Designing a minibinder for a Vibrio adhesin

The target is an adhesin, or possibly one domain of it, from an unclassified Vibrio: MDLLTPILLLASLSAADTPSTVIQCGVQAEHNASLTIKLFKKNMVVETLSADALSEQGTILDLKRTDSRKILGTQVFIANGSATMNNKFKKHTTVRYVIDKDFVEVLSSEFSSDGFMVDADSARFEHCKMTQNPA

The starting binder has 63 residues: SRESARFEIPLATLERLADVGRRSDDVEAAAAAGRRVYPGLGPVSDRFVFHFLLNVAEFVDQQ

Folding the sequences together gives this model.
């Protein structure tokens, strides 16, 4: 059992998994945070680093949807991911990258398991760039 | 800019909000429709409501 566990971890790390999309935004005084979003085949990883904090938490979400479309003459990229937290809460995060204006809006919602209680937080990040790797 | 909110939303209302989120590709129209279903969305911006409705739709779809 112990030998199989380390072998499985090494196999996961050695699978040359390169994100298909990387979005990086710089620190803004308004937010005091930087943002990195990485999209993989099945996952979305969201990292925020506060300028005031010594550490940051990476959130790993199941990637549910991506969409690229033109809204009111502006090209946008939308991604949605979700995760179950503590068996009692589900987190949903929507990212909207407005390509022409180089900003991202992120909205995260945490639902109780019955949906009744919802905490939602939205933040805008600027000085963003997106890199995409064709398959 | 940042916006935060806490909502207490009955399940039947949440399902109606999900229907708005599934159909919406216009921010202002989606926000107006969402606010008619749940007036508690009044204080937050149209873009907040739009993104929130997308999260609601995904949450309901996973139930």
């Amino acid at each position: 059992m112990d030998l199989l566990t380390p072998i499985l971890l090494l196999a996961s790390l050695s699978a040359a998994d390169t994100p298909s999309t990387v979005i990086q935004c710089g620190v803004q005084a308004e937010h005091n945070a930087s943002l990195t979003i990485k999209l993989f085949k099945k996952n979305m990883v969201v990292e925020t680093l506060s300028a005031d904090a010594l550490s940051e938490q990476g959130t790993i979400l199941d990637l549910k949807r991506t969409d690229s479309r033109k809204i009111l003459g502006t090209q946008v990229f939308i991604a949605n991911g979700s995760a179950t937290m503590n068996n009692k809460f589900k987190k949903h995060t929507t990212v909207r990258y407005v390509i022409d204006k180089d900003f991202v809006e992120v909205l995260s919602s945490e639902f109780s398991s019955d949906g009744f209680m919802v905490d939602a937080d939205s933040a805008r990040f600027e000085h963003c760039k997106m890199t995409q790797n064709p398959a | 800019s940042r916006e935060s909110a806490r909502f207490e939303i009955p399940l039947a209302t949440l399902e109606r909000l999900a229907d708005v989120g599934r159909r919406s590709d216009d921010v202002e129209a989606a926000a107006a429709a969402g606010r008619r279903v749940y007036p508690g969305l009044g204080p937050v911006s149209d873009r907040f409501v739009f993104h929130f409705l997308l999260n609601v739709a995904e949450f309901v779809d996973q139930q």

All structures and outcomes here are computed rather than measured, with each edit's effect inferred from a predicted complex.

The binder meets the site in two ways. Its residues 1 to 9 run antiparallel to the target's Phe116 to Arg124, pairing through backbone hydrogen bonds. Its third helix lies across the target's strands, against Thr94, Arg96, Leu107, Phe111 and their neighbours. Each mutant is made from the best design so far, called the parent.

We begin with I9M+N55V. The binder's Ile9 pairs with the backbone of target Phe116, while Asn55, on the third helix, hydrogen-bonds to target Ser109 and the Leu107 backbone. How does this mutant compare with the parent?

Result: It is predicted to bind worse. Met9 keeps the pairing, while Val55 trades hydrogen bonds for packing against target Thr94, Arg96, Leu107 and Phe111. Those lost bonds are a plausible cause, though either edit could contribute.

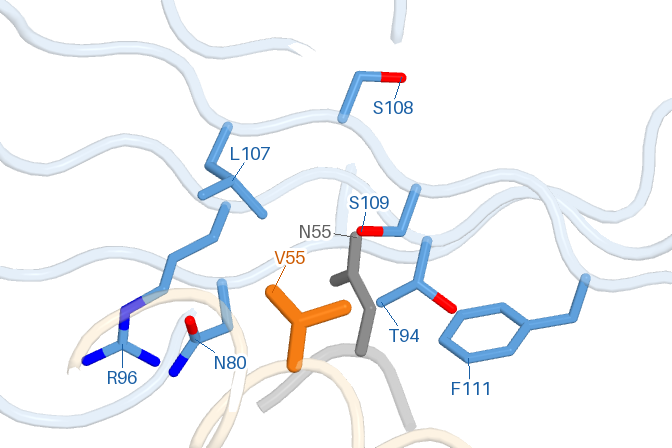
N55V near target Thr94, Leu107 and Ser109, with the old side chain gray, the new one orange and target residues blue. Throughout, dashed lines are the polar contacts of just the one model drawn; the text counts only contacts that most of the models share.

Now take I9N+V56L. The binder's Ile9 pairs with target Phe116, and its Val56 rests against target Phe111. Would this be a stronger or a weaker candidate?

Result: Far weaker, by prediction. The binder cannot be placed reliably, so no contacts explain the loss or separate the edits.

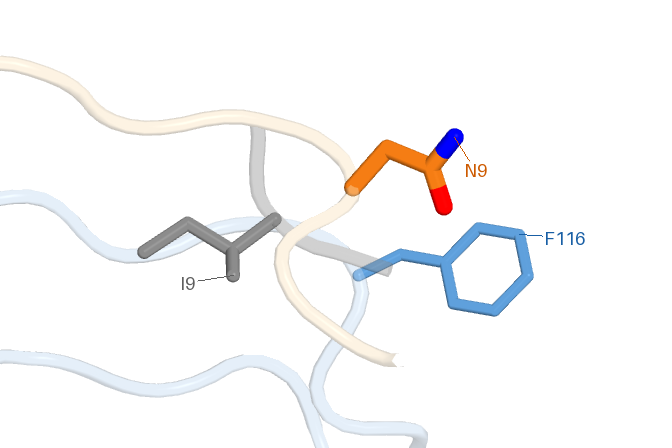
I9N shown with target Phe116.

In A5V+F59P+Q63D, the binder's Ala5 pairs with target Ala120, Phe59 lies against target His92 and Phe111, and Gln63 has no lasting partner. Does the mutant bind more tightly than the parent?

Result: No, much less tightly, as modelled. Val5 stays paired, but neither Pro59 nor Asp63 holds the target. Binder Val60 reaches target His92, while Asn55 loses its bond to target Leu107 and Glu58 leaves target Asn80. Proline removes an aromatic ring and may distort the helix, making it the chief suspect.

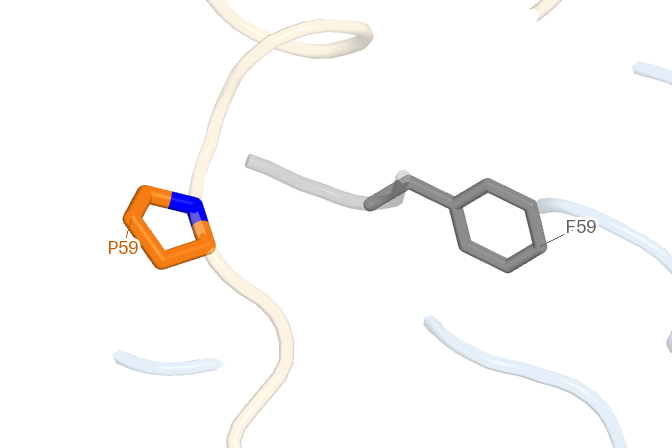
F59P, with the old binder laid onto the new pose.

The binder's Gln62, near the end of the third helix, makes no consistent contact with the target. Is Q62E good or bad for binding?

Result: Good, in the prediction, and this mutant becomes the parent. Glu62 forms a salt bridge with target Lys64, hydrogen-bonds to Ser82 and touches His92. Glutamate is about the size of glutamine, so the new negative charge probably anchors this end of the helix.

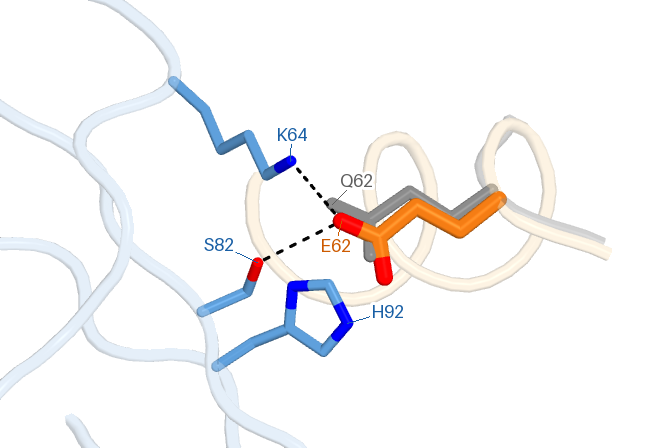
Q62E with target Lys64, Ser82 and His92.

On the binder's strand, Glu8 lies against target Phe116 and Met117. What is the expected outcome of E8D?

Result: Probably diminished binding. Asp8 only grazes target Gly115 and Phe116. The charge is unchanged, which suggests that glutamate's extra methylene supplies useful reach and packing.

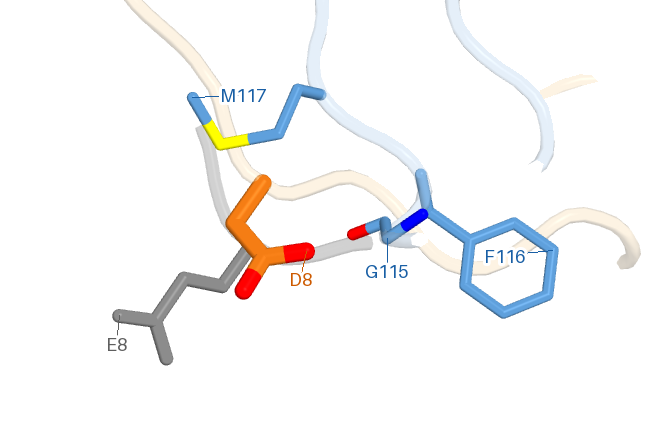
E8D with target Gly115, Phe116 and Met117.

Consider F7W+I9N+N55Q. The binder's Phe7 pairs with and leans on target Val118, and Ile9 pairs with target Phe116. In this parent, Asn55 hydrogen-bonds to the target's Asn80, His92, Thr94, Leu107 and Ser109. In which direction do the edits push binding?

Result: Steeply downward, as computed, with no dependable placement of the binder. Tryptophan may crowd the strand, or glutamine overshoot asparagine's partners. I9N has now appeared in two large losses, but never alone.

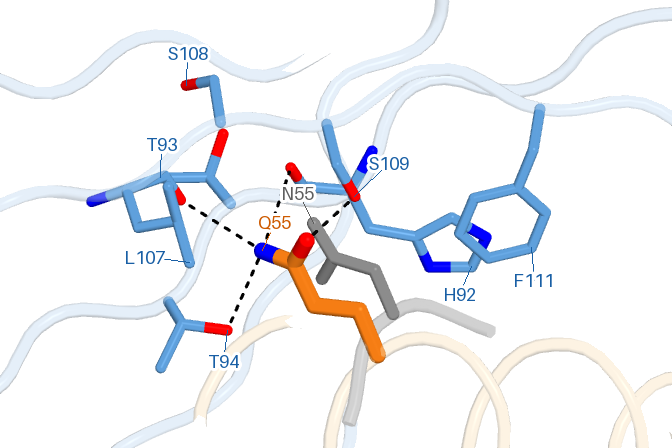
N55Q with target His92, Thr94, Leu107 and Ser109.

A5Y puts a large ring where the binder's small Ala5 pairs with target Ala120. How does binding compare with the parent's?

Result: It is predicted to be worse. Tyr5 keeps the pairing, and binder Leu14 and His51 gain contacts with target Phe111 and Val98, respectively. These contacts do not explain the loss, though the ring may shift how the binder sits.

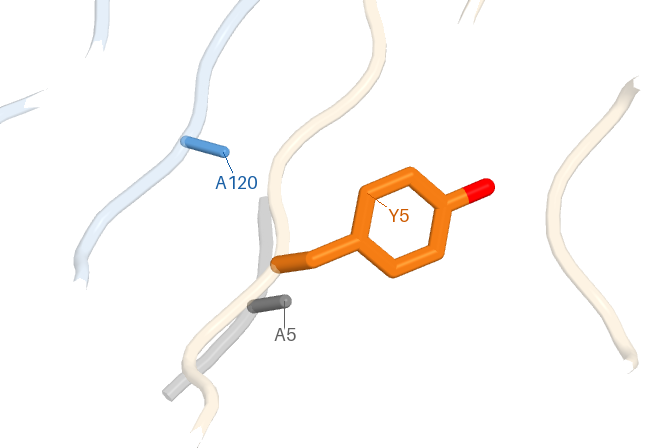
A5Y with target Ala120.

Next comes S1T+F7L. The backbone of binder Ser1 bonds to target Glu30 and Arg124, while Phe7 both pairs with and presses against target Val118. Is this a stronger or a weaker candidate?

Result: Weaker, the prediction suggests. The backbone bonds survive, but Leu7 lacks the packing against Val118. Losing the ring is a plausible cause, although a cost from Thr1 cannot be excluded.

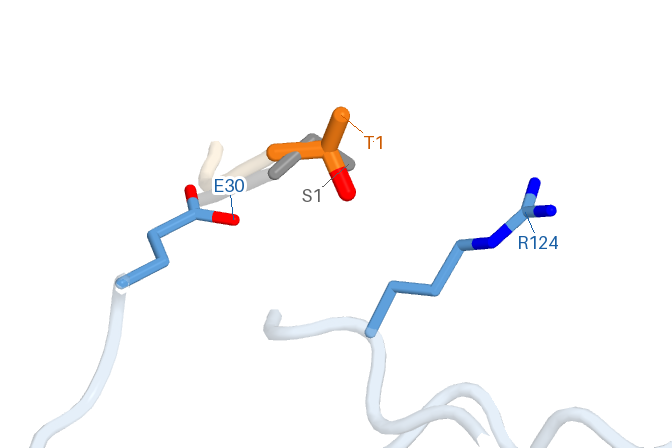
S1T with target Glu30 and Arg124.

Leu14, in the binder's first helix, touches target Gly115. Does L14P bind more tightly than the parent?

Result: No, it is expected to bind far less tightly, and no trustworthy complex emerges. Proline lacks the amide hydrogen that a helix uses, so damage to the binder's own fold is a likely explanation.

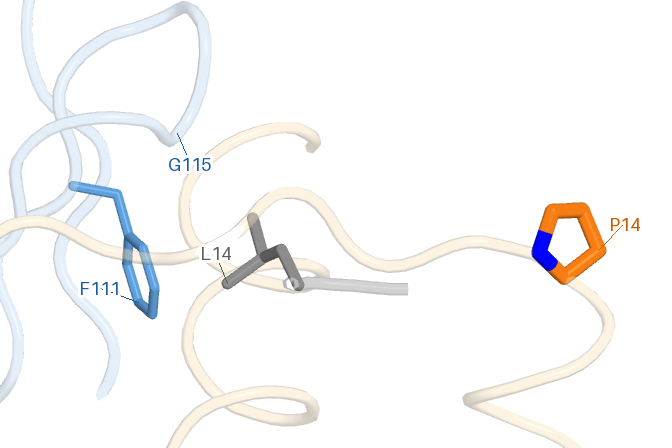
L14P laid onto the parent's pose, with target Phe111 and Gly115.

The binder's Glu3 pairs with target Ser122. Its Arg47, on the third helix, forms a salt bridge with target Glu105 but also sits near the positive target Arg124. Is E3Q+R47S good or bad for binding?

Result: Good, as modelled, and both edits carry forward. Gln3 stays paired, and Ser47 hydrogen-bonds to Glu105. Serine may help by keeping that partner while removing the repulsion from Arg124, but the edits share the credit.

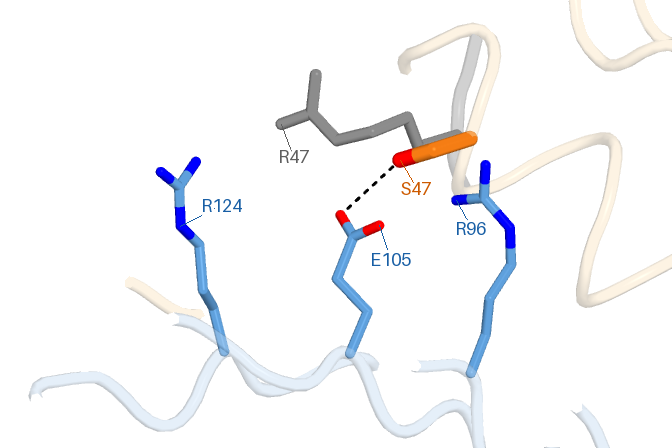
R47S with target Arg96, Glu105 and Arg124.

In E15R+H51N+F59Y, the binder's Glu15, on the first helix, has no regular target partner. His51 lies against target Thr94, Arg96, Glu105 and Leu107, and Phe59 against target Lys90, His92, Phe111 and Gly115. What outcome should we expect?

Result: Improved binding is predicted, and this becomes the parent. Asn51 hydrogen-bonds to Arg96 and Glu105, Tyr59 retains most of the ring's contacts, and Arg15 remains unengaged. Elsewhere, binder Asp25 gains a salt bridge to target Arg69, while Glu62 gains a hydrogen bond to target His92 and loses a salt bridge to target Lys90. Asparagine seems well suited to its charged neighbours, though no edit is isolated here.

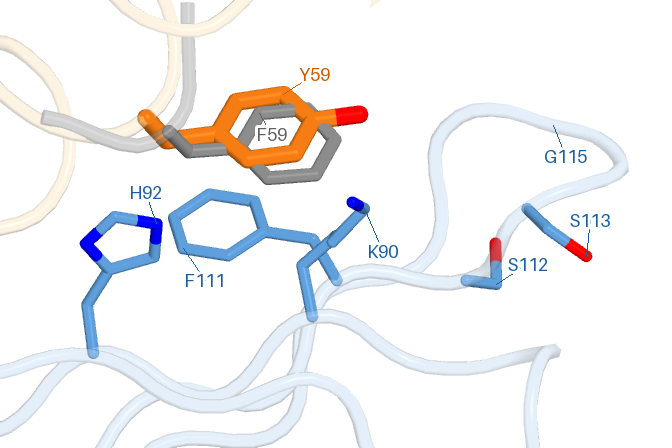
F59Y with target Lys90, His92 and Phe111.

E8W+N51V replaces the binder's Glu8, which rests on target Phe116 and Met117, and Asn51, which bonds to target Arg96 and Glu105. Which way does it push binding?

Result: Sharply downward, by prediction, leaving the binder's position uncertain. Valine cannot make asparagine's side-chain hydrogen bonds, and tryptophan may fit poorly, but there are no reliable contacts to check either idea.

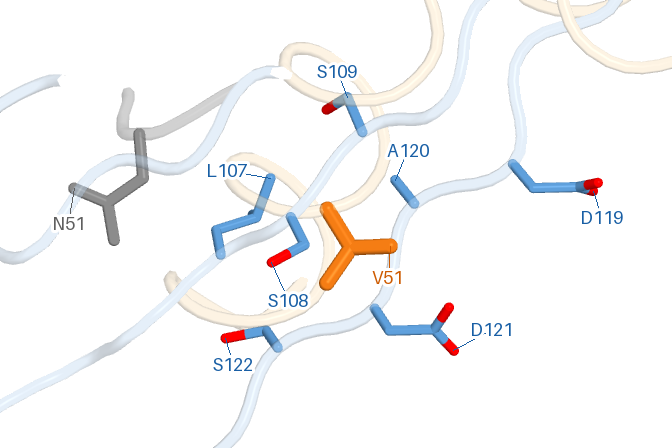
N51V laid onto the parent's pose, with target Leu107, Ser109, Ala120 and Ser122.

Besides making those hydrogen bonds, binder Asn51 nestles against target Thr94 and Leu107. Following N51Y alone, how does the binder compare with the parent?

Result: Its predicted binding is worse. Tyr51 touches target Ile78, Arg96 and Leu107 without the hydrogen bonds. Binder Ser47 switches from target Glu105 to Arg96, and binder Phe50 and Leu54 lose contacts. The large ring appears to disrupt a compact polar arrangement.

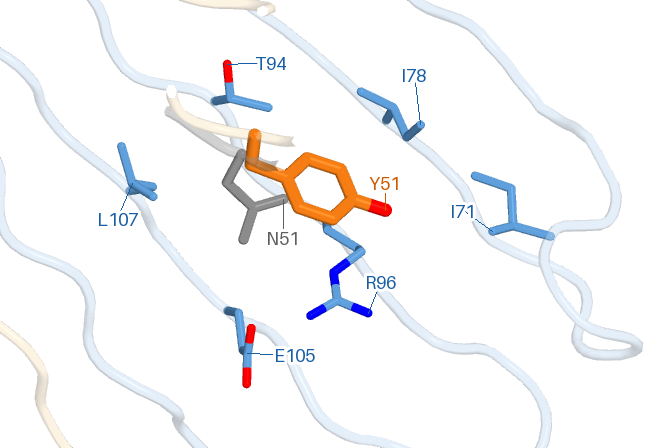
N51Y with target Ile78, Arg96, Glu105 and Leu107.

At the binder's tip, Ser1 holds target Glu30 and Arg124 through its backbone. Would S1Q make a stronger or a weaker candidate?

Result: Neither; it is predicted to be about equivalent, and the parent stays. Gln1 makes the same bonds, so the side chain seems to matter little. That points toward F7L in the earlier S1T+F7L loss, without proving it.

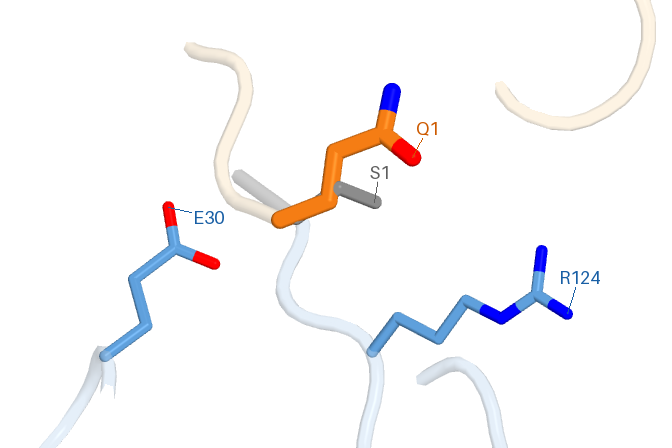
S1Q with target Glu30 and Arg124.

Now consider N55R+E58D+E62K. The binder's Asn55 hydrogen-bonds into the target's strands, while Glu58 and Glu62 form salt bridges with target Arg65 and Lys64, respectively. Does this mutant bind more tightly?

Result: No, far less tightly, as computed. Arg55 keeps a bond to target Ser109 but loses those to the target backbone. Asp58 loses its bridge and sits near the similarly negative target Asp67, and Lys62 disengages. Poorly matched charges and lost hydrogen bonds probably combine.

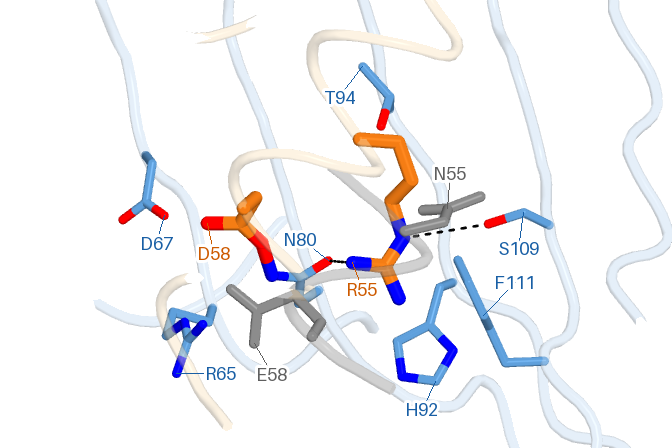
N55R+E58D with target Arg65, Asp67, His92 and Ser109.

Phe50, on the binder's third helix, leans against target Arg96. What is the modelled verdict on F50W, good or bad?

Result: Bad for predicted binding. Trp50 still meets Arg96, but the salt bridge between binder Asp25 and target Arg69 disappears. The larger ring may disturb that part of the interface.

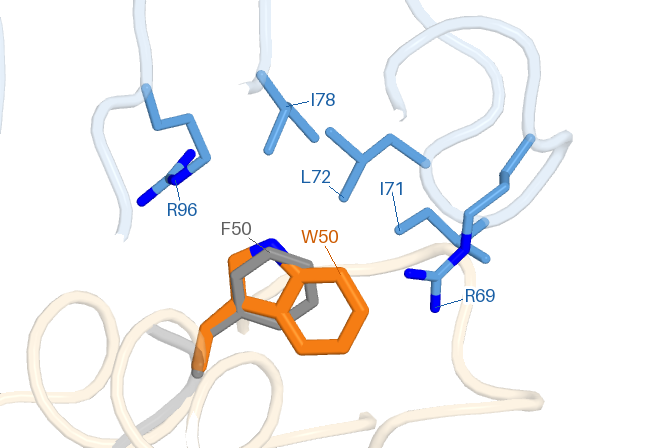
F50W with target Arg69, Ile71 and Arg96.

The best design overall carries E3Q+E15R+R47S+H51N+F59Y+Q62E. Its interface is modelled with confidence, and it is predicted to bind far better than the start: SRQSARFEIPLATLRRLADVGRRSDDVEAAAAAGRRVYPGLGPVSDSFVFNFLLNVAEYVDEQ

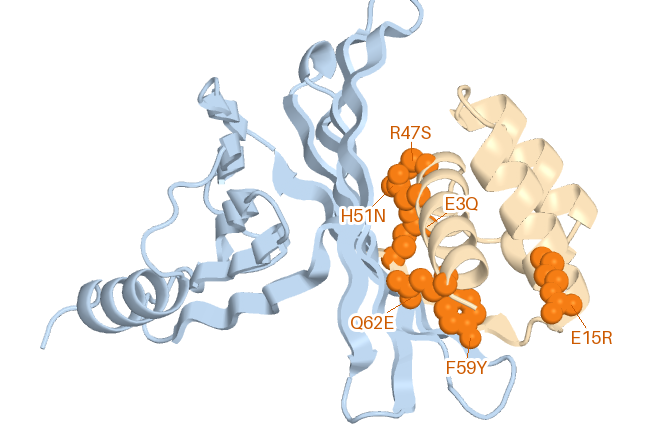
The final complex, with the target pale blue, the binder pale orange and side chains that differ from the start as orange spheres.

So what does this target want? The predictions favor a binder strand paired through the backbone at positions 1, 3, 5, 7 and 9. Position 1 tolerates glutamine, but position 5 prefers small alanine to tyrosine, and position 8 prefers glutamate's reach to aspartate's. Keeping hydrophobic Phe7 and Ile9 looks prudent, though that evidence comes from combined edits.

On the binder's third helix, they favor compact polar side chains at 47, 51 and 55, bonding to target Glu105, Arg96, Thr94 and Ser109. Around these, binder Phe48, Phe50, Phe52, Val56 and an aromatic residue at 59 supply packing. Glutamates at 58 and 62 complement target Arg65 and Lys64, with Q62E the only gain traced to a single edit.

The predictions argue against proline in the binder's helices, larger rings at 5, 50 and 51, and, less certainly, like charges facing each other across the interface. They also discourage giving up the hydrogen bonds of binder Asn51 and Asn55, even when the replacement makes new packing contacts.